Mutating a nanobody against an HPt domain-containing protein

The target is an HPt domain-containing protein from Aquificaceae.

Target sequence, possibly one domain of the protein: MFSKEFEMGVGLIKRFRDTLEEIARAGSPEEAKPLIEQIKHPVFGAMAQIKVGQGPLKEEILEALAVVVSQFRELTDFAALKEAIPQVINLVEQSEKLAKEGAEQKG

Starting nanobody, numbered sequentially rather than by an antibody scheme: DVQLQASGGGSVQAGGSLRLSCVASQNISSFLVMGWYRQVPGSQRERVALIIGSLIFYAGSVEGRFTISRDNAKNSIYLQMNNLKPEDSAVYYCRALKSGEYWGQGTQVTVSS

Modelled complex:
């Protein structure tokens, strides 16, 4: 089950999925930086909401997302950023699947 | 269903080393998360180390001393624990995430001063 805060945070990650993936595919930090600037504050907000919320895979999402947030604040390891983005997306998708399975059983 | 078998615990003196193993009943290359947790009686399980894809994360209290690794050919993950401290004494559990969450039975680590 998703708390309201967790749902909001996961929803922000999904809303900006395409831009996150574009950052992961960028050929250089210079190409990535304008994209990072477009979405960094919603992504920071997503982490804050997930931290105070409750939902499946919360700790795993926070660990991978902390890499993204760290590199959005100060881009010092572009390879780590490129690796972490798809893991955040995969974990969010798996969290939603687990939450849907719980809701259907409840339903 | 995934079965996990943890082993390698024991008793050691402070400063010693142990290596934990966890063998899965299925191919681990498809797992989203694998990791080690530990629990002292009366406390919540605490995360020790995670593998998420190719990313590796450690609890701050073990970073630099513990190393998590995987061997896909043996369907196994390992935790190398060096420079052990009495505070590391706990039951250690391995965990895997695929379609569901799976836990091993645990292995006791006891570090005496």
């Amino acid at each position: 089950m998703f708390s309201k805060e967790f749902e909001m945070g996961v929803g922000l990650i999904k809303r900006f999925r395409d831009t996150l993936e574009e950052i992961a595919r960028a050929g250089s930090p210079e190409e990535a930086k304008p994209l990072i600037e477009q979405i960094k504050h919603p992504v920071f907000g997503a982490m804050a909401q997930i931290k105070v919320g409750q939902g499946p895979l919360k700790e795993e999402i926070l660990e991978a997302l902390a890499v993204v947030v760290s590199q959005f604040r100060e881009l010092t390891d572009f390879a780590a950023l490129k690796e972490a983005i798809p893991q955040v997306i995969n974990l969010v998708e798996q969290s939603e699947k687990l939450a849907k399975e719980g809701a259907e059983q409840k339903g | 269903d995934v079965q996990l078998q943890a082993s390698g615990g024991g008793s050691v003196q402070a400063g010693g080393s142990l290596r934990l193993s966890c063998v899965a009943s299925q191919n681990i290359s498809s797992f989203l998360v694998m990791g080690w947790y530990r629990q002292v009686p009366g406390s919540q399980r605490e995360r020790v180390a995670l593998i998420i894809g190719s990313l590796i994360f450690y609890a701050g209290s073990v970073e630099g001393r513990f190393t998590i690794s995987r061997d896909n050919a043996k369907n196994s993950i390992y935790l190398q624990m060096n420079n052990l401290k009495p505070e590391d004494s706990a039951v250690y559990y391995c965990r895997a995430l695929k379609s569901g969450e799976y836990w091993g039975q645990g292995t006791q680590v006891t570090v005496s001063s």

Every structure and outcome here comes from prediction, and none has been measured.

What happens if the binder takes L55W, L97F and K98N together? Its Leu55 lies against the target's Glu83, Ala84 and Gln87, its Leu97 touches target Leu57, and its Lys98 backbone hydrogen-bonds to target Gln94. The variant ranks far lower than the starting design, which remains the current lead. No reliable binding arrangement emerges. The larger rings may crowd the interface, but no single mutation can be blamed.

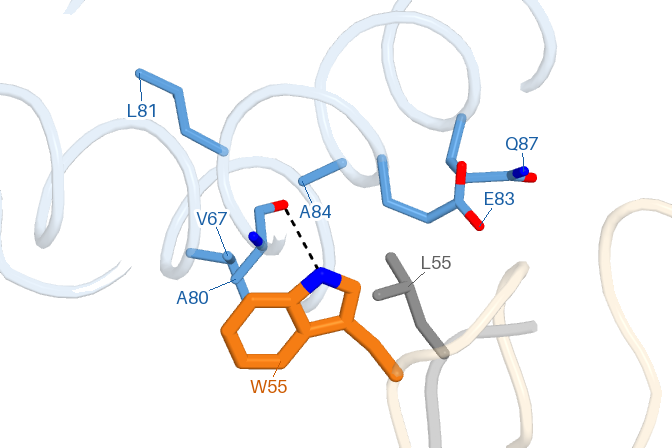
L55W near target Glu83, Ala84 and Gln87, with the old side chain gray, the new one orange and target residues blue. Throughout, dashed lines are the polar contacts of just the one model drawn; the text goes by what most predictions agree on, which may be fewer bonds.

How about G53Q, which adds a side chain where binder Gly53 only grazes target Gln87? Predicted affinity decreases sharply, and the binder has no clear placement. Its CDR2 loop may need the small size or backbone freedom of glycine.

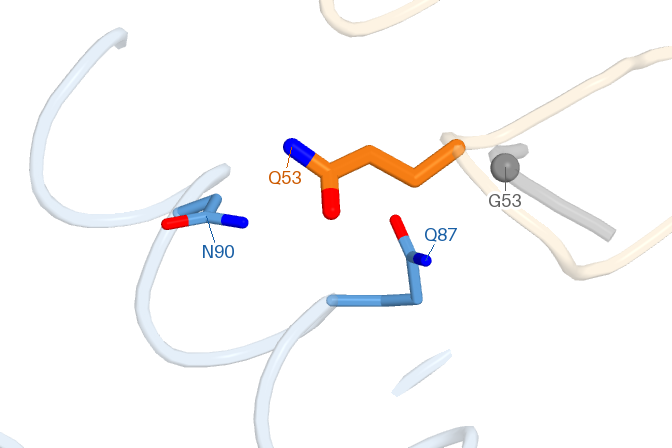
G53Q beside target Gln87 and Asn90.

Does one extra methyl group matter? S99T adds it to binder Ser99, which brushes target Gln94 and Leu98. This step scores below the current lead and leaves the docking uncertain. Threonine branches next to the backbone, which may suit this part of the CDR3 loop poorly.

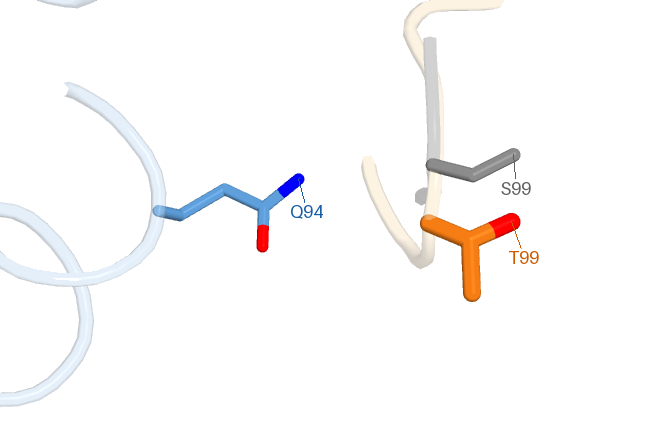
S99T beside target Gln94.

What does R95Y do, given that binder Arg95 forms a salt bridge with target Glu60? It gives a much poorer predicted binder, with no convincing fit. Tyrosine can donate a hydrogen bond but has no positive charge, so the lost pairing is the likely cause.

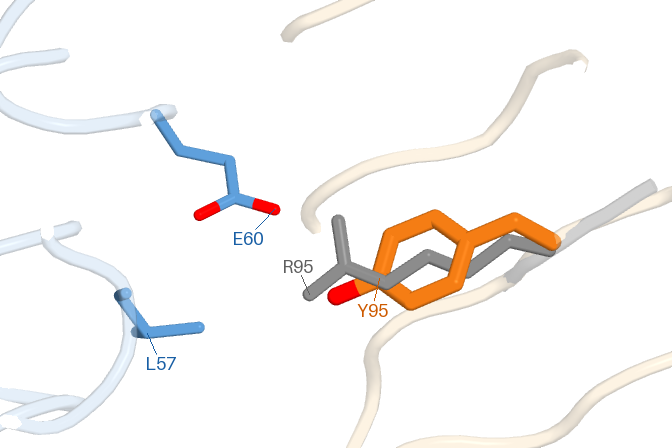
R95Y overlaid on the earlier design's pose, with target Leu57 and Glu60.

And if R95Y comes with S54H and F57R? Besides the Arg95 salt bridge, this involves binder Ser54, which hydrogen-bonds to target Glu83, and binder Phe57, which rests on target Glu63 and Val67. The trio ranks far lower, and its contacts cannot be trusted. A new arginine near the target's acidic residues brings no rescue, and since R95Y alone does so badly, we learn little about the other two.

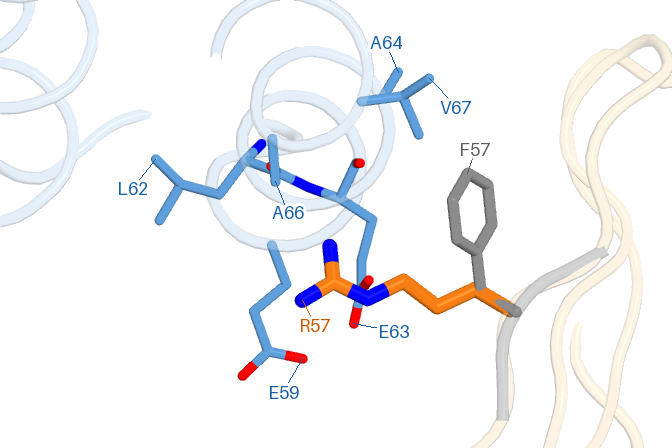
F57R overlaid on the earlier design's pose, near target Glu59, Glu63 and Val67.

What comes of V33I, a small enlargement of binder Val33 where it meets target Glu60? It is predicted to be harmless but no gain, so it is not kept. Ile33 retains that contact and reaches target Leu91. Elsewhere, binder Leu97 picks up target Gln94 while binder Leu55 loses target Glu83, so the gains and losses may cancel.

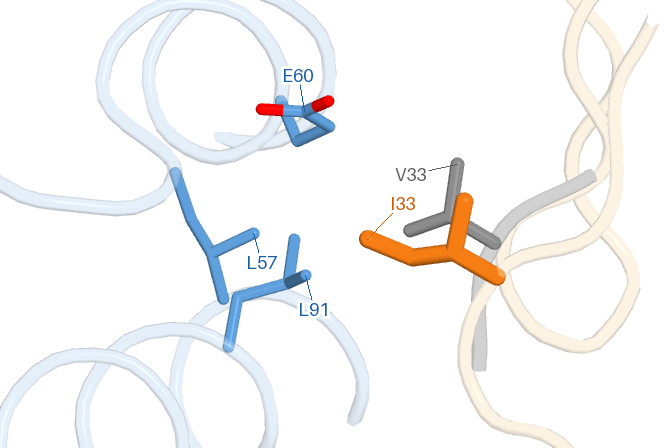
V33I among target Leu57, Glu60 and Leu91.

How does I52Q fare, where binder Ile52 sits against the target's Glu60, Gln87 and Leu91? It scores far below the current lead, without a dependable pose. Two of those neighbours are polar, but glutamate and glutamine have hydrocarbon stems. With the leucine, these may form a surface that suits a nonpolar side chain better than an amide.

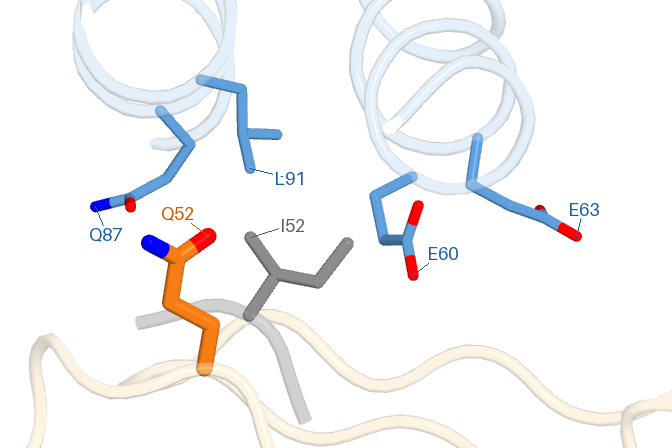
I52Q overlaid on the earlier design's pose, with target Glu60, Gln87 and Leu91.

What follows from combining L55F, S99G and E101I? Binder Leu55 touches target Glu83, Ala84 and Gln87, binder Ser99 skims target Gln94 and Leu98, and binder Glu101 has no lasting partner. Predicted affinity increases, and all three mutations pass into the current lead.

Phe55 now covers target Val67, Ala80, Glu83 and Ala84, the Gly99 backbone hydrogen-bonds to target Gln94, and Ile101 meets target Leu98. Binder Tyr37 gains a hydrogen bond to target Glu60, and target Gln94 trades binder Leu32 for binder Leu97. Wider nonpolar contact and a more pliable CDR3 could both contribute, though this step cannot divide the credit.

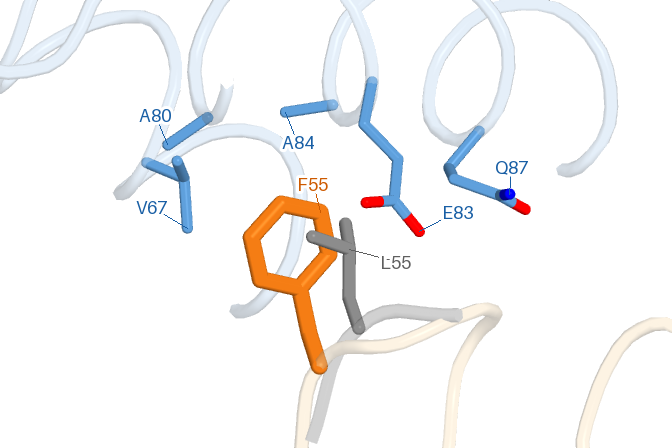
L55F with target Val67, Ala80, Glu83, Ala84 and Gln87.

What if F55L alone restores the leucine, removing the ring that spans target Val67, Ala80, Glu83 and Ala84? The variant ranks about the same, and the current lead keeps Phe55. Leucine reaches only Glu83 and Ala84, yet pays no clear price. This suggests that the previous gain owes more to S99G, E101I or both.

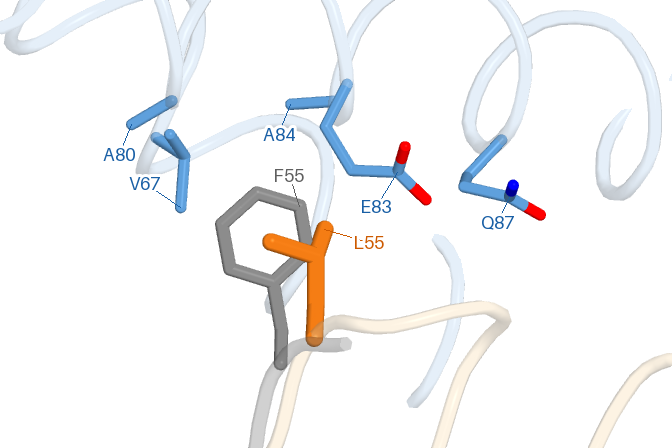
F55L with target Val67, Ala80, Glu83 and Ala84.

How does a ring do at binder position 101, where I101F replaces the isoleucine leaning on target Leu98? The mutation is predicted to be very harmful, and the complex becomes ill-defined. Both side chains are hydrophobic, so shape or bulk is the probable difficulty.

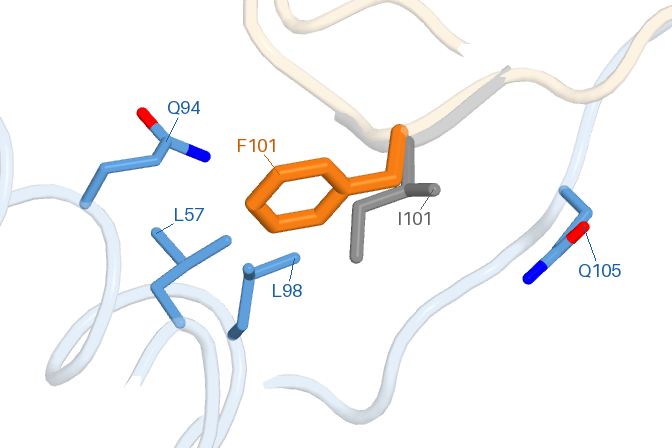
I101F overlaid on the earlier design's pose, near target Leu57, Gln94 and Leu98.

What about I52R, which puts a positive charge where binder Ile52 contacts target Glu60, Gln87 and Leu91? It ranks far lower, and no credible docking is found. A nearby glutamate does not guarantee a useful salt bridge. As with glutamine, a longer, polar side chain probably spoils close nonpolar packing.

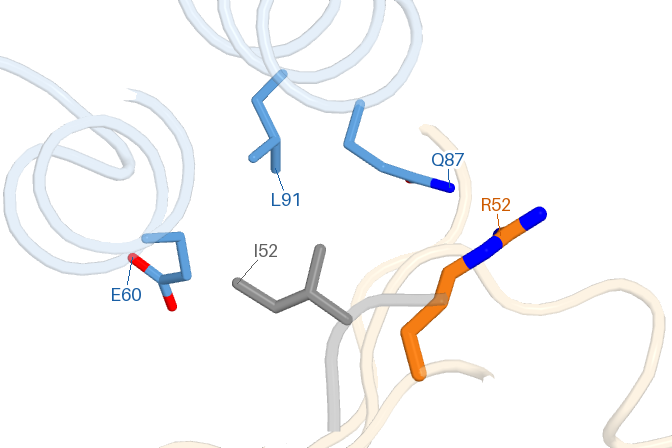
I52R overlaid on the earlier design's pose, with target Glu60, Gln87 and Leu91.

What should we expect of I56L, when binder Ile56 makes no steady contact with the target? The variant is a better predicted binder and becomes the current lead. Leu56 makes no steady contact either, so the contacts do not explain the gain. It may influence how the loop presents its neighbours, binder Phe55 and Phe57.

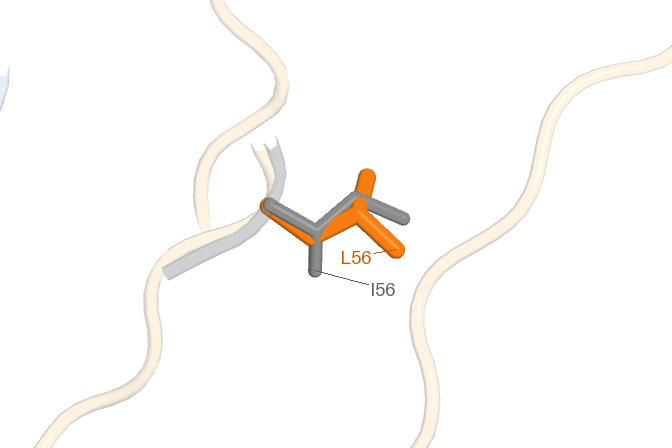
I56L, with no target residue close enough to be drawn.

What is the effect of L97T on a binder leucine that nestles against target Leu57? Predicted affinity decreases steeply, and the binder's position is left in doubt. Threonine is shorter and more polar, and probably cannot replace the contact between two leucines.

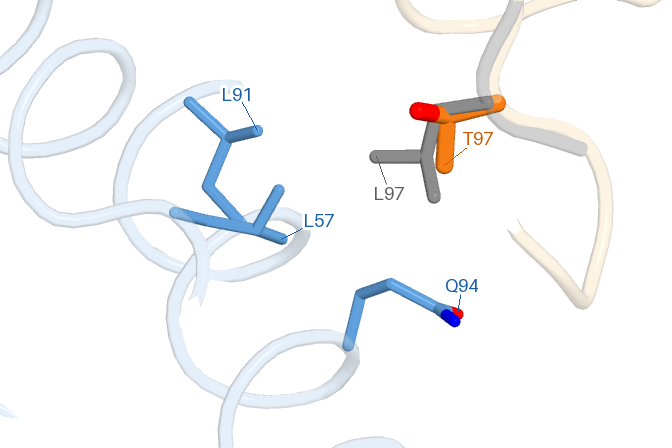
L97T overlaid on the earlier design's pose, with target Leu57, Leu91 and Gln94.

Where do F55L, G100S and I101P take the design? Binder Phe55 covers the target patch around Ala80 and Ala84, binder Gly100 just reaches target Gln94, and binder Ile101 touches target Leu98. Together they score far below the current lead, with no trustworthy interface. F55L was harmless earlier, so suspicion falls on CDR3, where losing glycine and adding proline both restrict the backbone, but neither change is tested alone.

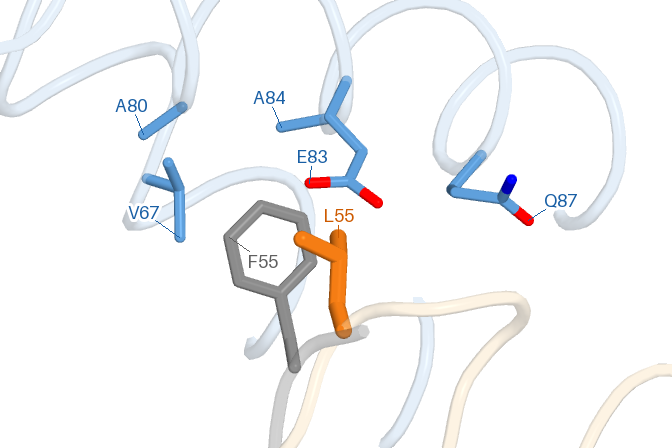
F55L near target Val67, Ala80, Ala84 and Gln87.

What if every swap stays hydrophobic, as in I52V, F57L and L97F? Binder Ile52 contacts target Glu60, Gln87 and Leu91, binder Phe57 contacts target Glu63 and Val67, and binder Leu97 contacts target Leu57. The result is a far poorer predicted binder that cannot be placed with confidence. Size and shape seem to matter at one or more of these sites. L97F also featured in the first step, but again with other mutations.

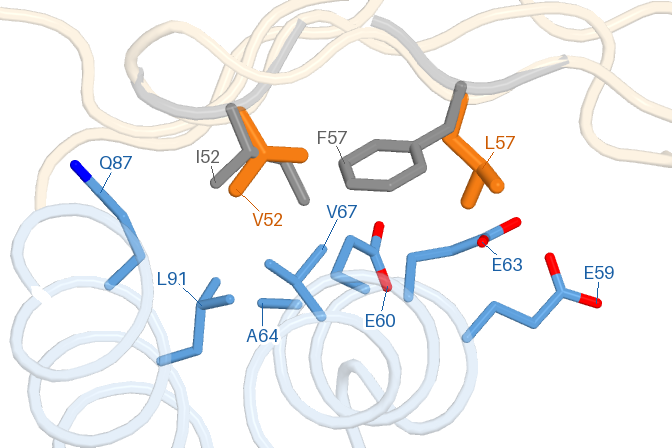
I52V and F57L overlaid on the earlier design's pose, near target Glu60, Glu63, Val67 and Leu91.

How does F55L alone behave now that the binder carries Leu56? The ring again starts out on target Val67, Ala80, Glu83 and Ala84. This time the variant ranks lower, and Phe55 stays. Leucine gives up Val67 and Ala80 just as it did when the swap was harmless, so those contacts cannot explain the difference. The ring's value may depend on the neighbouring residue, and F55L may share the blame for the loss seen with G100S and I101P.

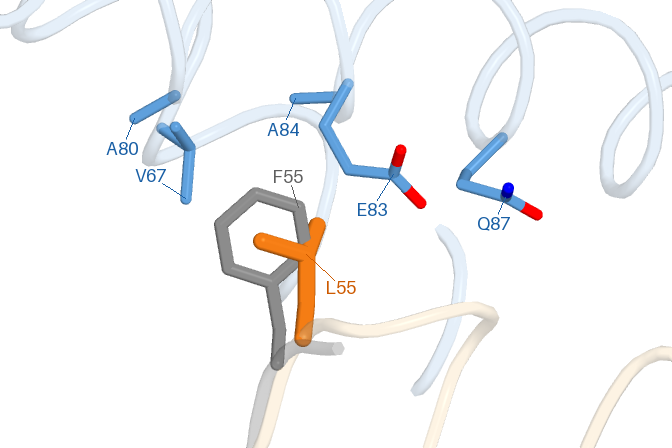
F55L beside target Val67, Ala80, Glu83 and Ala84.

What happens when V33A trims the binder valine lying against target Glu60? This step scores above the current lead and replaces it. Ala33 hardly reaches Glu60, but binder Phe55 gains target Gln87 and binder Ile101 gains target Leu57. A smaller residue may let the surrounding loops settle closer. Simple crowding is an incomplete explanation, since the larger isoleucine was tolerated in the starting design.

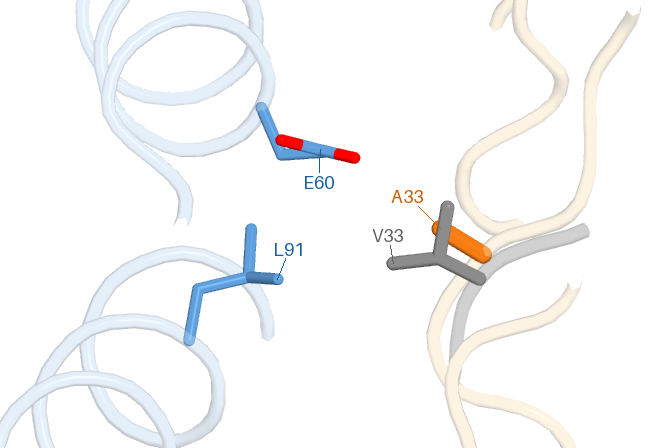
V33A with target Glu60 and Leu91.

How do I52Y, F55N and F57H fare together? Binder Ile52 sits on target Glu60, Gln87 and Leu91, binder Phe55 on target Val67, Ala80, Glu83, Ala84 and Gln87, and binder Phe57 on target Glu63 and Val67. The combination is predicted to be strongly harmful and yields no settled complex. Adding polar groups at three nonpolar positions probably disrupts their packing, though the individual effects are unknown.

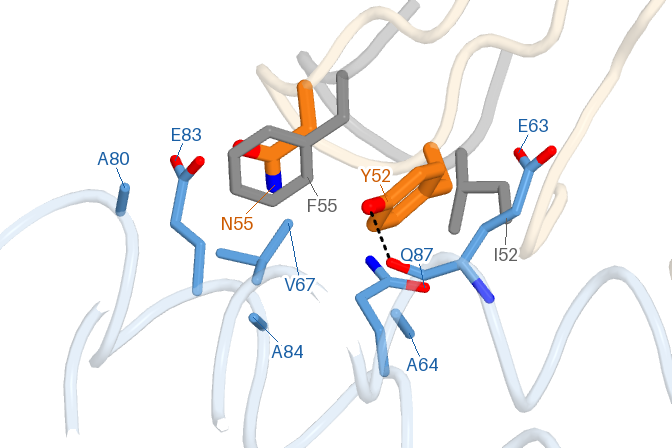
F55N and I52Y near target Glu63, Val67, Ala84 and Gln87.

What does S54E do, where binder Ser54 hydrogen-bonds to target Glu83 through both backbone and side chain? Predicted affinity decreases greatly, and the serine is retained. Glu54 still touches Glu83 but makes neither hydrogen bond, and binder Phe55 loses target Gln87. A salt bridge gained between binder Arg47 and target Glu59 does not compensate. The likely trouble is that a hydrogen-bond donor has become a negative charge facing another negative charge.

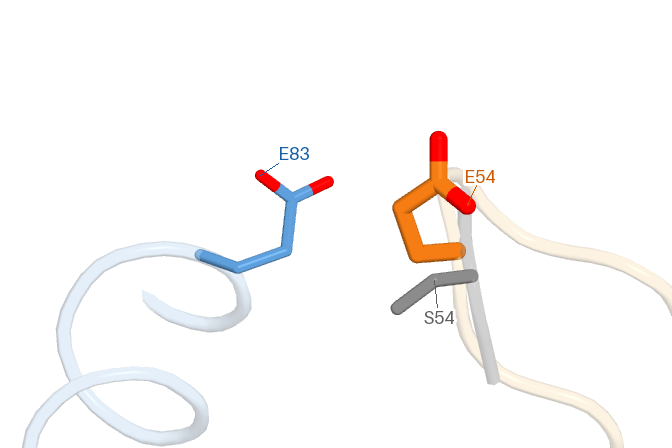
S54E beside target Glu83.

The best design overall carries V33A, L55F, I56L, S99G and E101I. It ranks far higher than the start, and its interface is predicted with moderate confidence.

Final sequence: DVQLQASGGGSVQAGGSLRLSCVASQNISSFLAMGWYRQVPGSQRERVALIIGSFLFYAGSVEGRFTISRDNAKNSIYLQMNNLKPEDSAVYYCRALKGGIYWGQGTQVTVSS

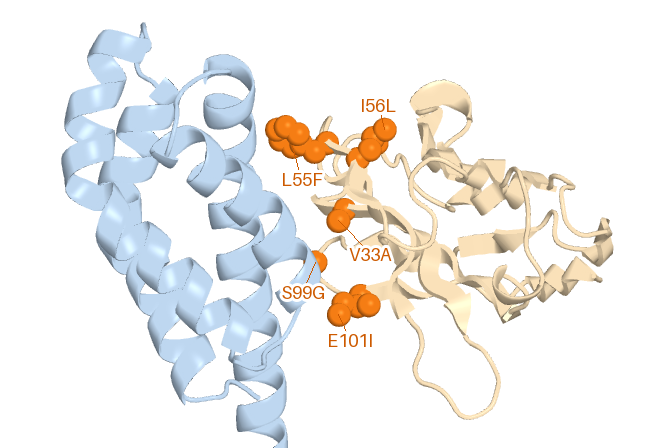
The whole final complex, with the target pale blue, the binder pale orange and the side chains that differ from the start as orange spheres.

What, then, does this target want from a binder? The predictions favor positive charges and hydrogen-bond donors facing its glutamates: binder Arg95 and Tyr37 at target Glu60, binder Arg47 at target Glu63, and binder Ser54 at target Glu83. Single mutations support the roles of Arg95 and Ser54, while the other two rest on modelled contacts alone.

They also favor nonpolar side chains of particular shapes. In CDR2, these are Ile52 against target Leu91 and its polar neighbours, Phe57 against target Glu63 and Val67, and Phe55 over target Val67, Ala80 and Ala84, although leucine does as well at 55 until Leu56 is present. In CDR3, Leu97 meets target Leu57 and Ile101 meets target Leu57 and Leu98, while Gly99, which arrived together with Ile101, offers its backbone to target Gln94. Alanine at binder position 33 and leucine at 56 are favored too, perhaps indirectly.

The predictions argue against long polar side chains at binder position 52, a negative charge at 54, replacing the arginine at 95, a short polar residue at 97 and an aromatic ring at 101. They also favor keeping binder positions 53 and 99 small, with glycine at both in the best design.